# Designing an antibody Fv against a NIPSNAP domain protein

The target is a NIPSNAP domain-containing protein from Hyphomicrobiales. The site is a largely helical surface bordered by strands and loops.

Target sequence: MAIFEMRTYTIRVGLLQDYLNLYHAEGHAIHCRFLGPSVAWFCSEVGELNQVIMIWRYDSHQDREERRERLYADPGWLAFIPKTRAFIERMENRIVKPAFFSPLQ

Starting heavy and light chains: VH: EVQLVESGPSLVKPSQTLSLTCSVTGDSVTSGDSNWIRKFPGNKLEFMGYIDYKGKTYYKPSLKSRISITRDTSKNQYFLQLNSVTAEDTATYYCARTKVDEKYKGYALGYWGQGTSVTVSS VL: DIQMTQTTSSLSASLGDGITISCRASQDIEAQLNWYQQKPDGTVKLLIYYSKFLASGVPSRFSGSGSGTDYSLTISNLEQEDIATYFCQQWVLLPMTFGGGTKLEIK

Predicted starting complex, target first:
């Protein structure tokens, strides 16, 4: 049963674009190599500001654990992650299943 | 061999400024991040802040109004100033730095000083 | 701030035994956790970084494991020199935070 992980990062005020540039330049290719293509990336427009929302799809909870285990064994990923701490104020995640009528399955 | 040595007063009066020095040998203060950590009576550790390899600082928010971390690259030292101290600032103060090598990917305090005990009392 | 909890404040064990020290984070820290050893003389050293990798010079009888919010340090074949207090520490978000420590005694 497919699952989706929706991750929401609140970025420190004034640093949103700098975070996106860093992630795109140094993290994104590695992230996708191990997790596959992301479903979506959004930035907040109205409501709570300075948020990035990313969505990943996995075939199962086990698939998620296996892909993430390989990701966190990658030297490039391990070198990238500490660079992000200066930008991120809060991290939240939610794992969901699609409703039977969802266009994403 | 990388060594860190804390120095400064062991007794400071309330409302005064605590000033400590970390002297670094065997590595440059510009090759990693330089941290201040303190250990309270009762064994609680608190990260206070750092000055990174580029000279930029981060301070724990609860301390931000009274803390300053600086460095002198020519002397290979970095410093802590903590203003307006109270008895609650009584602790052992450690300098600690990231270890720079390929194996230490991530963020880890691989080098620690011996610690210096500071008492705040009148 | 992310709260790090080591519910066991002290442990007592015999030479040659194995022990496990637990650390729980108040949110998912994605394996961004270190373990430190503080000897009775006050000296501190890094044991484990990124939840599972041994720091240089650390004996292989030390190991780390865990994911999400729950992490463990395991010491097998306890030796006298392992008398110390052990701290976990997260670095996923600033400010970095430490667990309350677990003191190991050899009986």
């Amino acid at each position: 049963m497919a699952i989706f992980e929706m991750r929401t990062y609140t970025i420190r005020v004034g640093l949103l674009q700098d975070y996106l540039n860093l992630y795109h330049a140094e993290g994104h290719a590695i992230h996708c190599r191990f997790l596959g293509p992301s479903v979506a990336w959004f930035c907040s427009e109205v409501g709570e500001l300075n948020q990035v929302i990313m969505i990943w799809r996995y075939d199962s909870h086990q698939d998620r654990e296996e892909r993430r285990e390989r990701l966190y064994a990658d030297p490039g990923w391990l070198a990238f992650i500490p660079k992000t701490r200066a930008f991120i104020e809060r991290m939240e995640n939610r794992i969901v299943k699609p409703a039977f009528f969802s266009p994403l399955q | 061999e990388v060594q860190l040595v804390e120095s400064g007063p062991s007794l400071v009066k309330p409302s005064q400024t605590l000033s400590l020095t970390c002297s670094v040998t065997g590595d440059s203060v510009t090759s990693g991040d330089s941290n201040w950590i303190r250990k309270f009576p009762g064994n609680k550790l608190e990260f206070m802040g750092y000055i990174d390899y580029k000279g930029k600082t981060y301070y724990k928010p609860s301390l931000k109004s009274r803390i300053s971390i600086t460095r002198d690259t020519s002397k290979n030292q970095y410093f802590l100033q903590l203003n307006s101290v109270t008895a609650e600032d009584t602790a052992t103060y450690y300098c600690a730095r990231t270890k720079v090598d390929e194996k230490y990917k991530g963020y880890a305090l691989g080098y620690w000083g011996q610690g210096t005990s500071v008492t705040v009392s009148s | 701030d992310i709260q790090m909890t080591q519910t066991t404040s002290s442990l007592s064990a015999s030479l040659g035994d194995g022990i496990t020290i637990s650390c729980r984070a108040s949110q998912d820290i994605e394996a961004q956790l270190n373990w430190y050893q503080q000897k009775p003389d006050g000296t501190v050293k890094l044991l484990i970084y990124y939840s599972k990798f041994l720091a240089s010079g650390v004996p292989s009888r030390f190991s780390g494991s865990g994911s999400g919010t729950d992490y463990s340090l395991t010491i097998s074949n306890l030796e006298q020199e392992d008398i110390a207090t052990y701290f976990c520490q997260q670095w996923v978000l600033l400010p970095m935070t430490f667990g309350g420590g677990t003191k190991l005694e050899i009986k």

Numbering runs sequentially along each chain, without an antibody scheme. Residues marked heavy or light are the binder's, and the rest are the target's. All structures and binding effects here are inferred by computation, not observed. Each variant is built on, and compared with, the working design, the best one so far.

## Light Gln32 to Met, light Leu94 to Trp

Is this pair bad news for binding? Yes, predicted binding suffers badly. Beforehand, light Gln32 rests against Ile81 and light Leu94 against Arg85. The bulky tryptophan may crowd that spot, but the variant has no reliable pose to check.

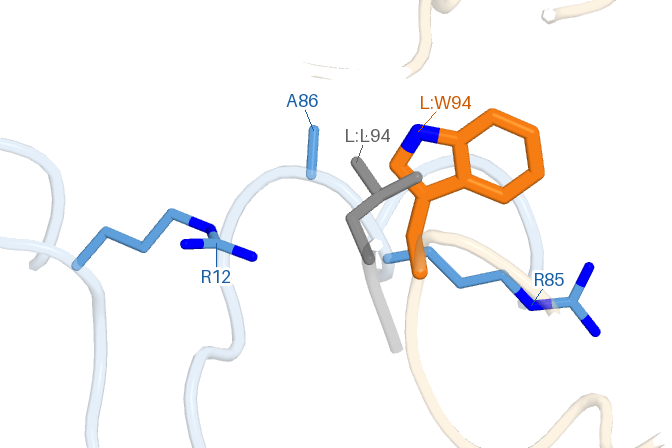
Light Leu94 to Trp near Arg12, Arg85 and Ala86, with the old side chain gray, the new one orange and target residues blue. In every panel, a dashed line is a polar contact in that particular model; the description keeps to bonds found in a majority of the models.

## Heavy Lys105 to Ser, light Glu30 to Gln

What do these mutations do to affinity? Predicted affinity falls steeply, and the pose becomes uncertain. Light Glu30 forms salt bridges with Arg7 and Arg68, which neutral glutamine cannot. Serine also shortens a side chain lying against Leu78 and Ala79, so either loss could matter.

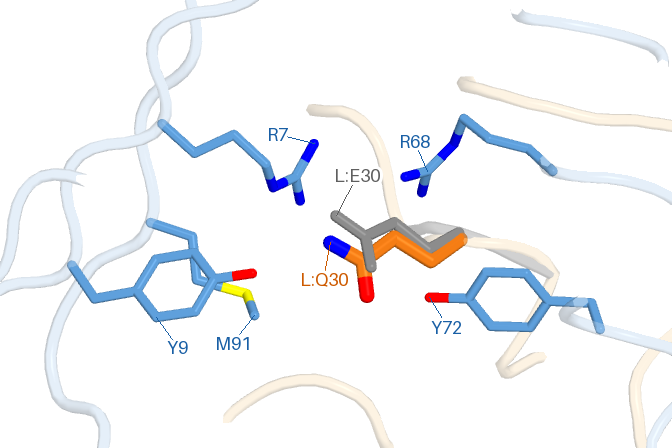
Light Glu30 to Gln, overlaid on the earlier pose, near Arg7, Arg68 and Tyr72.

## Heavy Tyr58 to Val, light Leu93 to Thr

Should I expect these to leave binding intact? No, expect it to be much worse, with no dependable pose. Heavy Tyr58 only grazes Arg12, while light Leu93 nestles against Ile88 and Met91. Smaller, more polar threonine probably suits that greasy patch poorly.

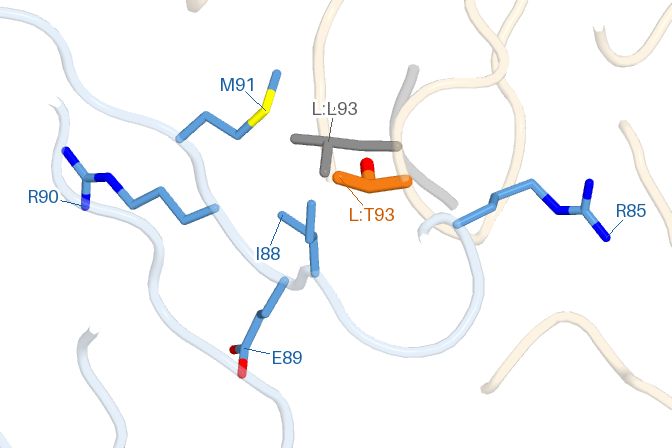
Light Leu93 to Thr near Ile88 and Met91.

## Heavy Tyr107 to Leu, light Tyr50 to Arg

What affinity change is expected here? A decrease. Heavy Tyr107 lies against Arg85, and light Tyr50 touches Leu78 and hydrogen-bonds to its backbone. Both rings go, and a positive charge arrives near Arg85. Repulsion is plausible, though the new pose is unresolved.

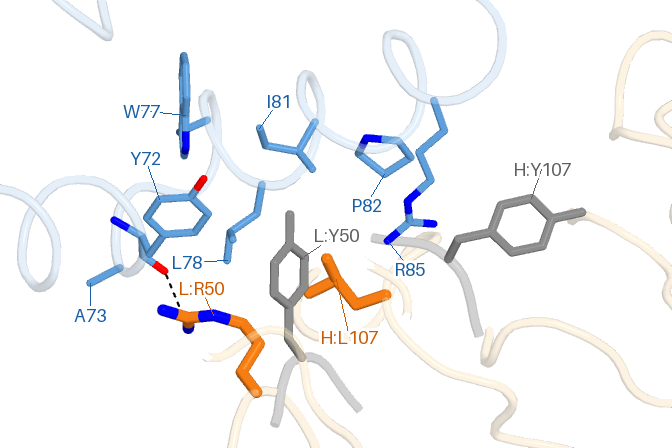
Light Tyr50 to Arg and heavy Tyr107 to Leu near Leu78 and Arg85.

## Heavy Tyr50 to Trp, light Trp91 to Tyr

Can this exchange be regarded as beneficial? No, it is predicted to be highly detrimental. Heavy Tyr50 just brushes Arg85, and light Trp91 covers Ile81 and Pro82. No trustworthy pose emerges, and the contacts leave the cause unclear.

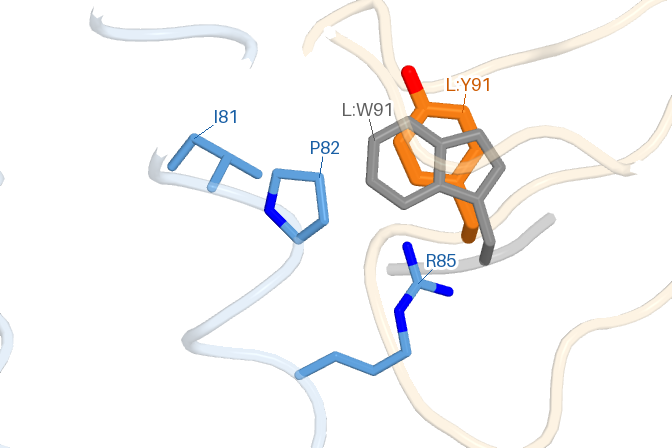
Light Trp91 to Tyr near Ile81, Pro82 and Arg85.

## Light Ala31 to Phe, light Trp91 to Asp

Do these two spell trouble? No, predicted binding rises greatly, and this becomes the working design. Where alanine has no stable contact, light Phe31 lies across Arg68, Glu69 and Tyr72. Light Asp91 trades packing on Ile81 and Pro82 for a salt bridge and backbone hydrogen bond with Arg85. Light Asp28 also pairs with Arg64, and light Gln32 moves from Ile81 to Tyr72. New packing and charge pairing may both contribute.

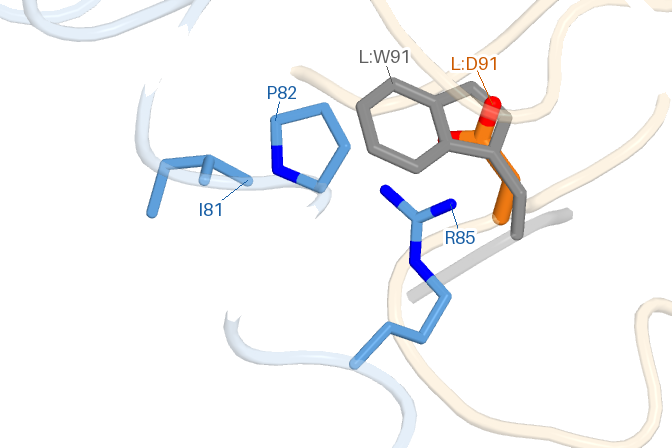
Light Trp91 to Asp near Ile81, Pro82 and Arg85.

## Heavy Tyr58 to Phe, heavy Gly106 to Ala

How does affinity respond? Predicted affinity increases, and both mutations are kept. Heavy position 58 still only skims Arg12. Heavy Gly106 hardly meets Pro82 and Arg85, whereas alanine's methyl reaches Leu78 and may steady the CDR-H3 loop. Light Tyr50 switches its hydrogen bond from Leu78 to Arg85, while heavy Lys105 gains Pro75 and light Phe53 gains Ala73.

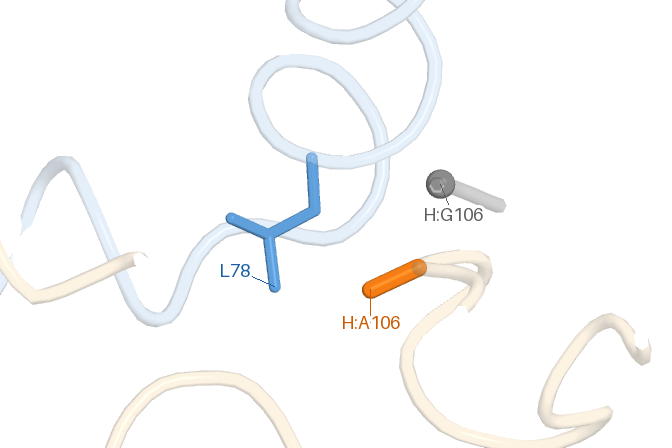
Heavy Gly106 to Ala beside Leu78, with the old binder overlaid on the new pose.

## Heavy Tyr50 to Asn, light Phe31 to Leu

Should I expect binding to change? Yes, much for the worse. Light Leu31 keeps Tyr72 but misses Arg68 and Glu69, suggesting that a broad ring covers this helix better. Heavy position 50 loses its faint touch on Ala86, and light Asp28 ends up near the like-charged Glu5.

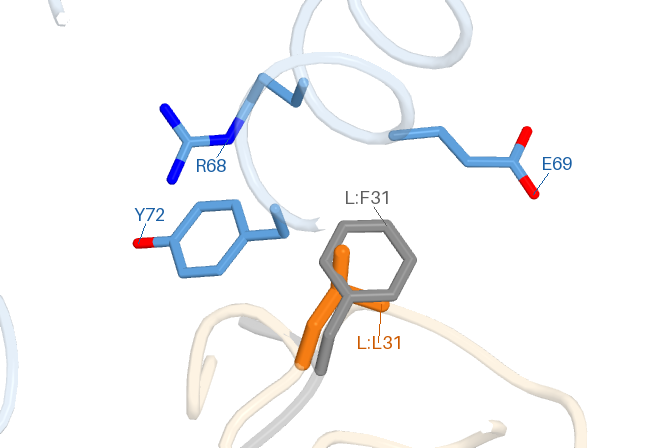
Light Phe31 to Leu near Arg68, Glu69 and Tyr72.

## Light Tyr50 to Arg, light Phe53 to Arg

What is the expected effect of two arginines? A large drop in affinity. Light Arg50 still meets Leu78, but a hydrogen bond to Arg85 gives way to neighbouring positive charges, which probably repel. Light Arg53 keeps little of phenylalanine's contact with Ala73.

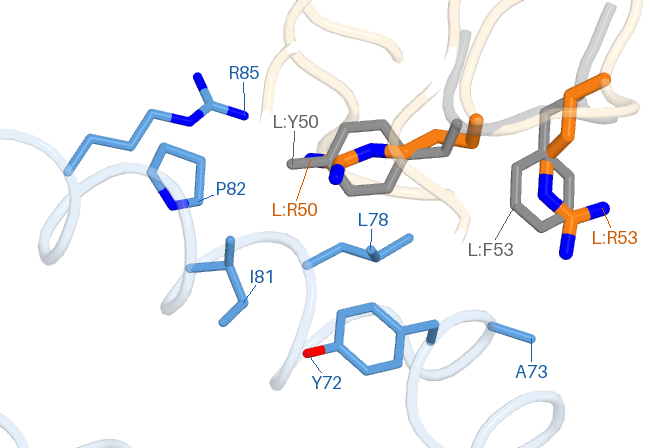
Light Tyr50 to Arg and light Phe53 to Arg near Ala73, Leu78 and Arg85.

## Heavy Tyr107 to Ile, light Phe53 to Leu

Does this pair help engage the target? No, it is predicted to be about neutral, and is not kept. Heavy Ile107 meets Pro82 as tyrosine does. Light Leu53 gives up Ala73 and only brushes Leu78. Neither ring appears essential.

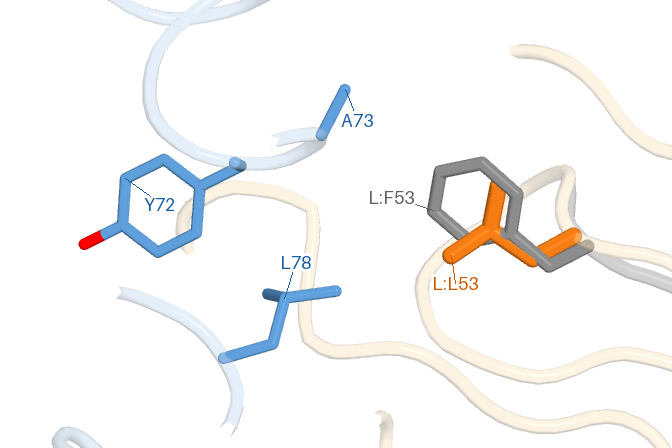
Light Phe53 to Leu near Tyr72, Ala73 and Leu78.

## Heavy Tyr104 to Leu, light Glu30 to Asp

Is this bad news for binding? Yes, predicted binding suffers. Light Asp30 keeps both salt bridges but loses the hydrogen bond to Tyr72, perhaps because it is one carbon shorter. Light Asp28 again approaches Glu5. Heavy position 104 stays marginal, near Pro75 and Leu78.

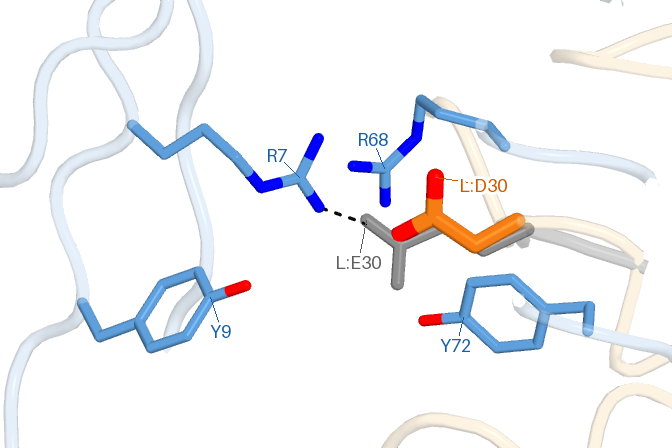
Light Glu30 to Asp near Arg7, Arg68 and Tyr72.

## Heavy Lys105 to Ser, light Asp91 to Pro

What happens to affinity? Predicted affinity plunges, and no credible pose remains. Proline lacks the charge that pairs light Asp91 with Arg85 and may distort CDR-L3. Serine probably falls short of Pro75, which heavy Lys105 contacts.

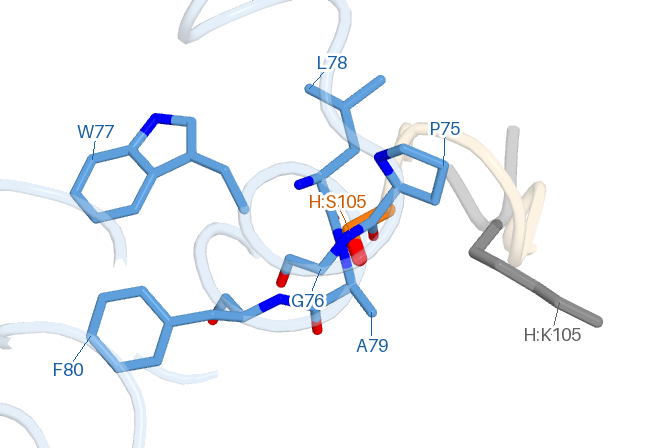
Heavy Lys105 to Ser, overlaid on the earlier pose, near Pro75, Leu78 and Ala79.

## Light Phe31 to Lys, light Asp91 to Glu

Should I expect binding to hold? No, expect it to weaken sharply. Light Glu91 preserves the Arg85 contacts, but light Lys31 exchanges the ring's packing for a salt bridge with Glu65. The pose shifts, breaking the light Asp28 bridge to Arg64 and bringing light Glu30 near Glu5. The new ion pair seems a poor substitute.

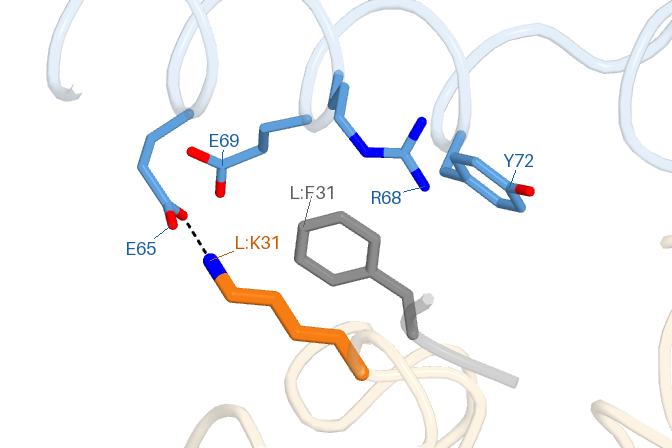
Light Phe31 to Lys near Glu65, Arg68, Glu69 and Tyr72.

## Heavy Phe58 to Ser, light Asp91 to Glu

Which way is affinity expected to move? Down. Light Glu91 again makes aspartate's contacts with Arg85. Heavy Ser58 loses a glancing touch on Arg12, and heavy Lys105 leaves Pro75. These small differences do not clearly explain the decline.

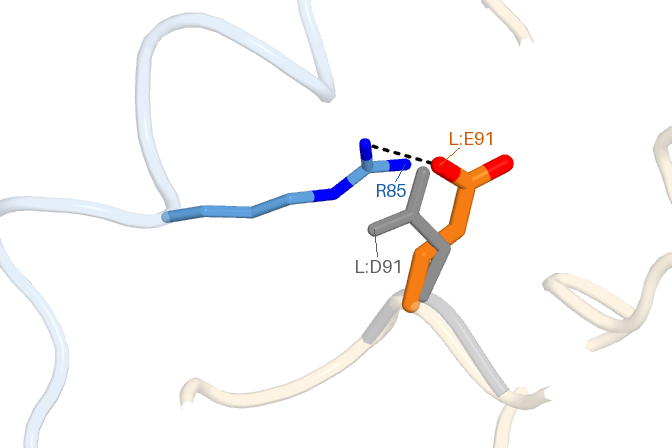
Light Asp91 to Glu beside Arg85.

## Heavy Tyr107 to Glu, light Met96 to Tyr

Can these be counted as beneficial? Yes, predicted binding improves, and both enter the working design. Heavy Glu107 retains the Pro82 contact, and light Tyr96 just reaches Arg85, where methionine has no stable contact. Negative charge near Lys83 and Arg85 may help, but no new salt bridge appears, so the reason is uncertain.

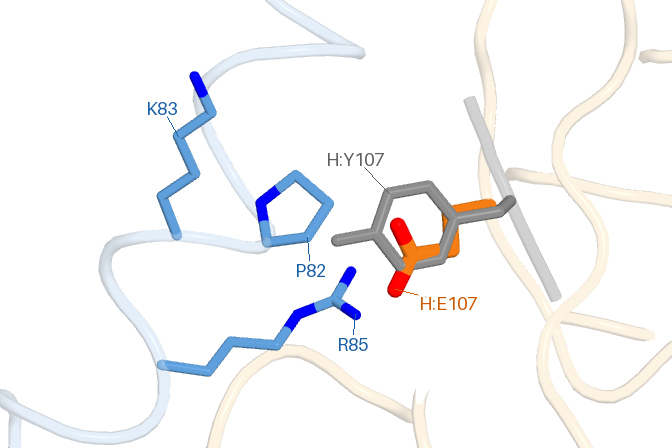
Heavy Tyr107 to Glu near Pro82, Lys83 and Arg85.

## Heavy Phe58 to Tyr, light Phe31 to Ser

Does binding pay a price here? Yes, it is predicted to weaken. Heavy Tyr58 grazes Arg12 as phenylalanine does. Light Ser31 loses the packing on Arg68, Glu69 and Tyr72, the likelier cause, and light Tyr50 loses its hydrogen bond to Arg85.

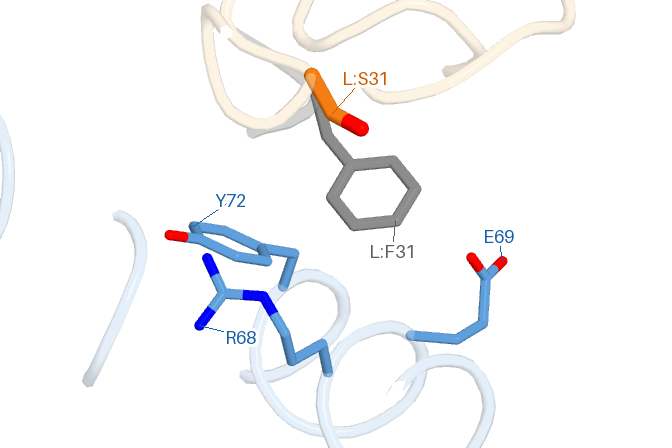
Light Phe31 to Ser near Arg68, Glu69 and Tyr72.

## Light Glu30 to Arg, light Phe31 to Tyr

How do these neighbouring mutations affect affinity? Predicted affinity drops heavily, leaving the pose in doubt. Light Arg30 reverses the charge that pairs with Arg7 and Arg68, probably causing repulsion. Light Tyr31 keeps a ring, but its own effect cannot be separated.

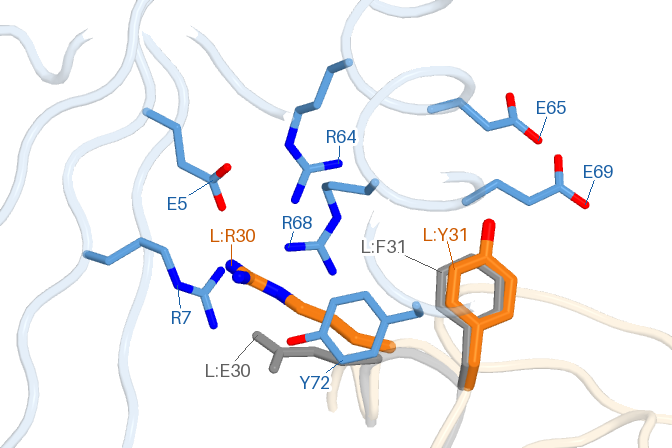
Light Glu30 to Arg and light Phe31 to Tyr, overlaid on the earlier pose, near Arg7, Arg68 and Tyr72.

## The final design

The best design carries light Ala31 to Phe, Trp91 to Asp and Met96 to Tyr, with heavy Tyr58 to Phe, Gly106 to Ala and Tyr107 to Glu. It has a confidently modelled interface and is predicted to bind far better than the start.

Final sequences: VH: EVQLVESGPSLVKPSQTLSLTCSVTGDSVTSGDSNWIRKFPGNKLEFMGYIDYKGKTFYKPSLKSRISITRDTSKNQYFLQLNSVTAEDTATYYCARTKVDEKYKAEALGYWGQGTSVTVSS VL: DIQMTQTTSSLSASLGDGITISCRASQDIEFQLNWYQQKPDGTVKLLIYYSKFLASGVPSRFSGSGSGTDYSLTISNLEQEDIATYFCQQDVLLPYTFGGGTKLEIK

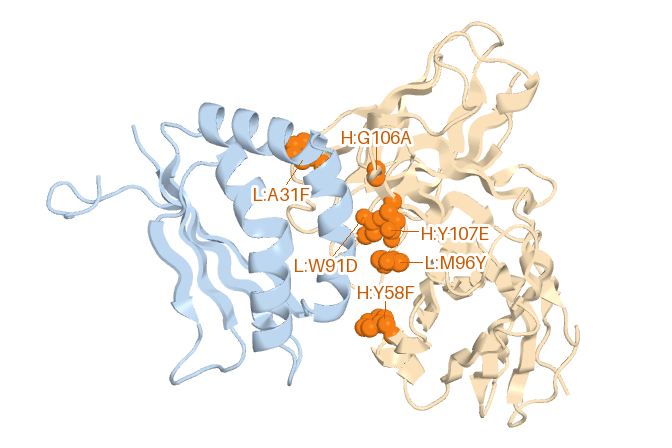
The whole final complex, with the target pale blue, the binder pale orange and side chains that differ from the start as orange spheres.

## What does this target want from a binder?

The predictions favor acids facing its arginines: light Asp28 at Arg64 and Arg68, light Glu30 at Arg7 and Arg68, and light Asp91 at Arg85. Light Gln32 and Tyr50 add hydrogen bonds to Arg85, while light Lys52 pairs with Glu69.

They also favor a ring at light position 31 over Arg68, Glu69 and Tyr72, and hydrophobic light Val92 and Leu93 at the patch formed by Ile88 and Met91. Heavy Lys105 supplies a long side chain against Pro75 and Ala79. Light position 53 and heavy position 107 look more tolerant.

They disfavor positive charge at light positions 30 and 50, losing the acid at light 30 or 91, and removing the ring at light 31. Because every variant changes two residues, each single-position preference remains an inference.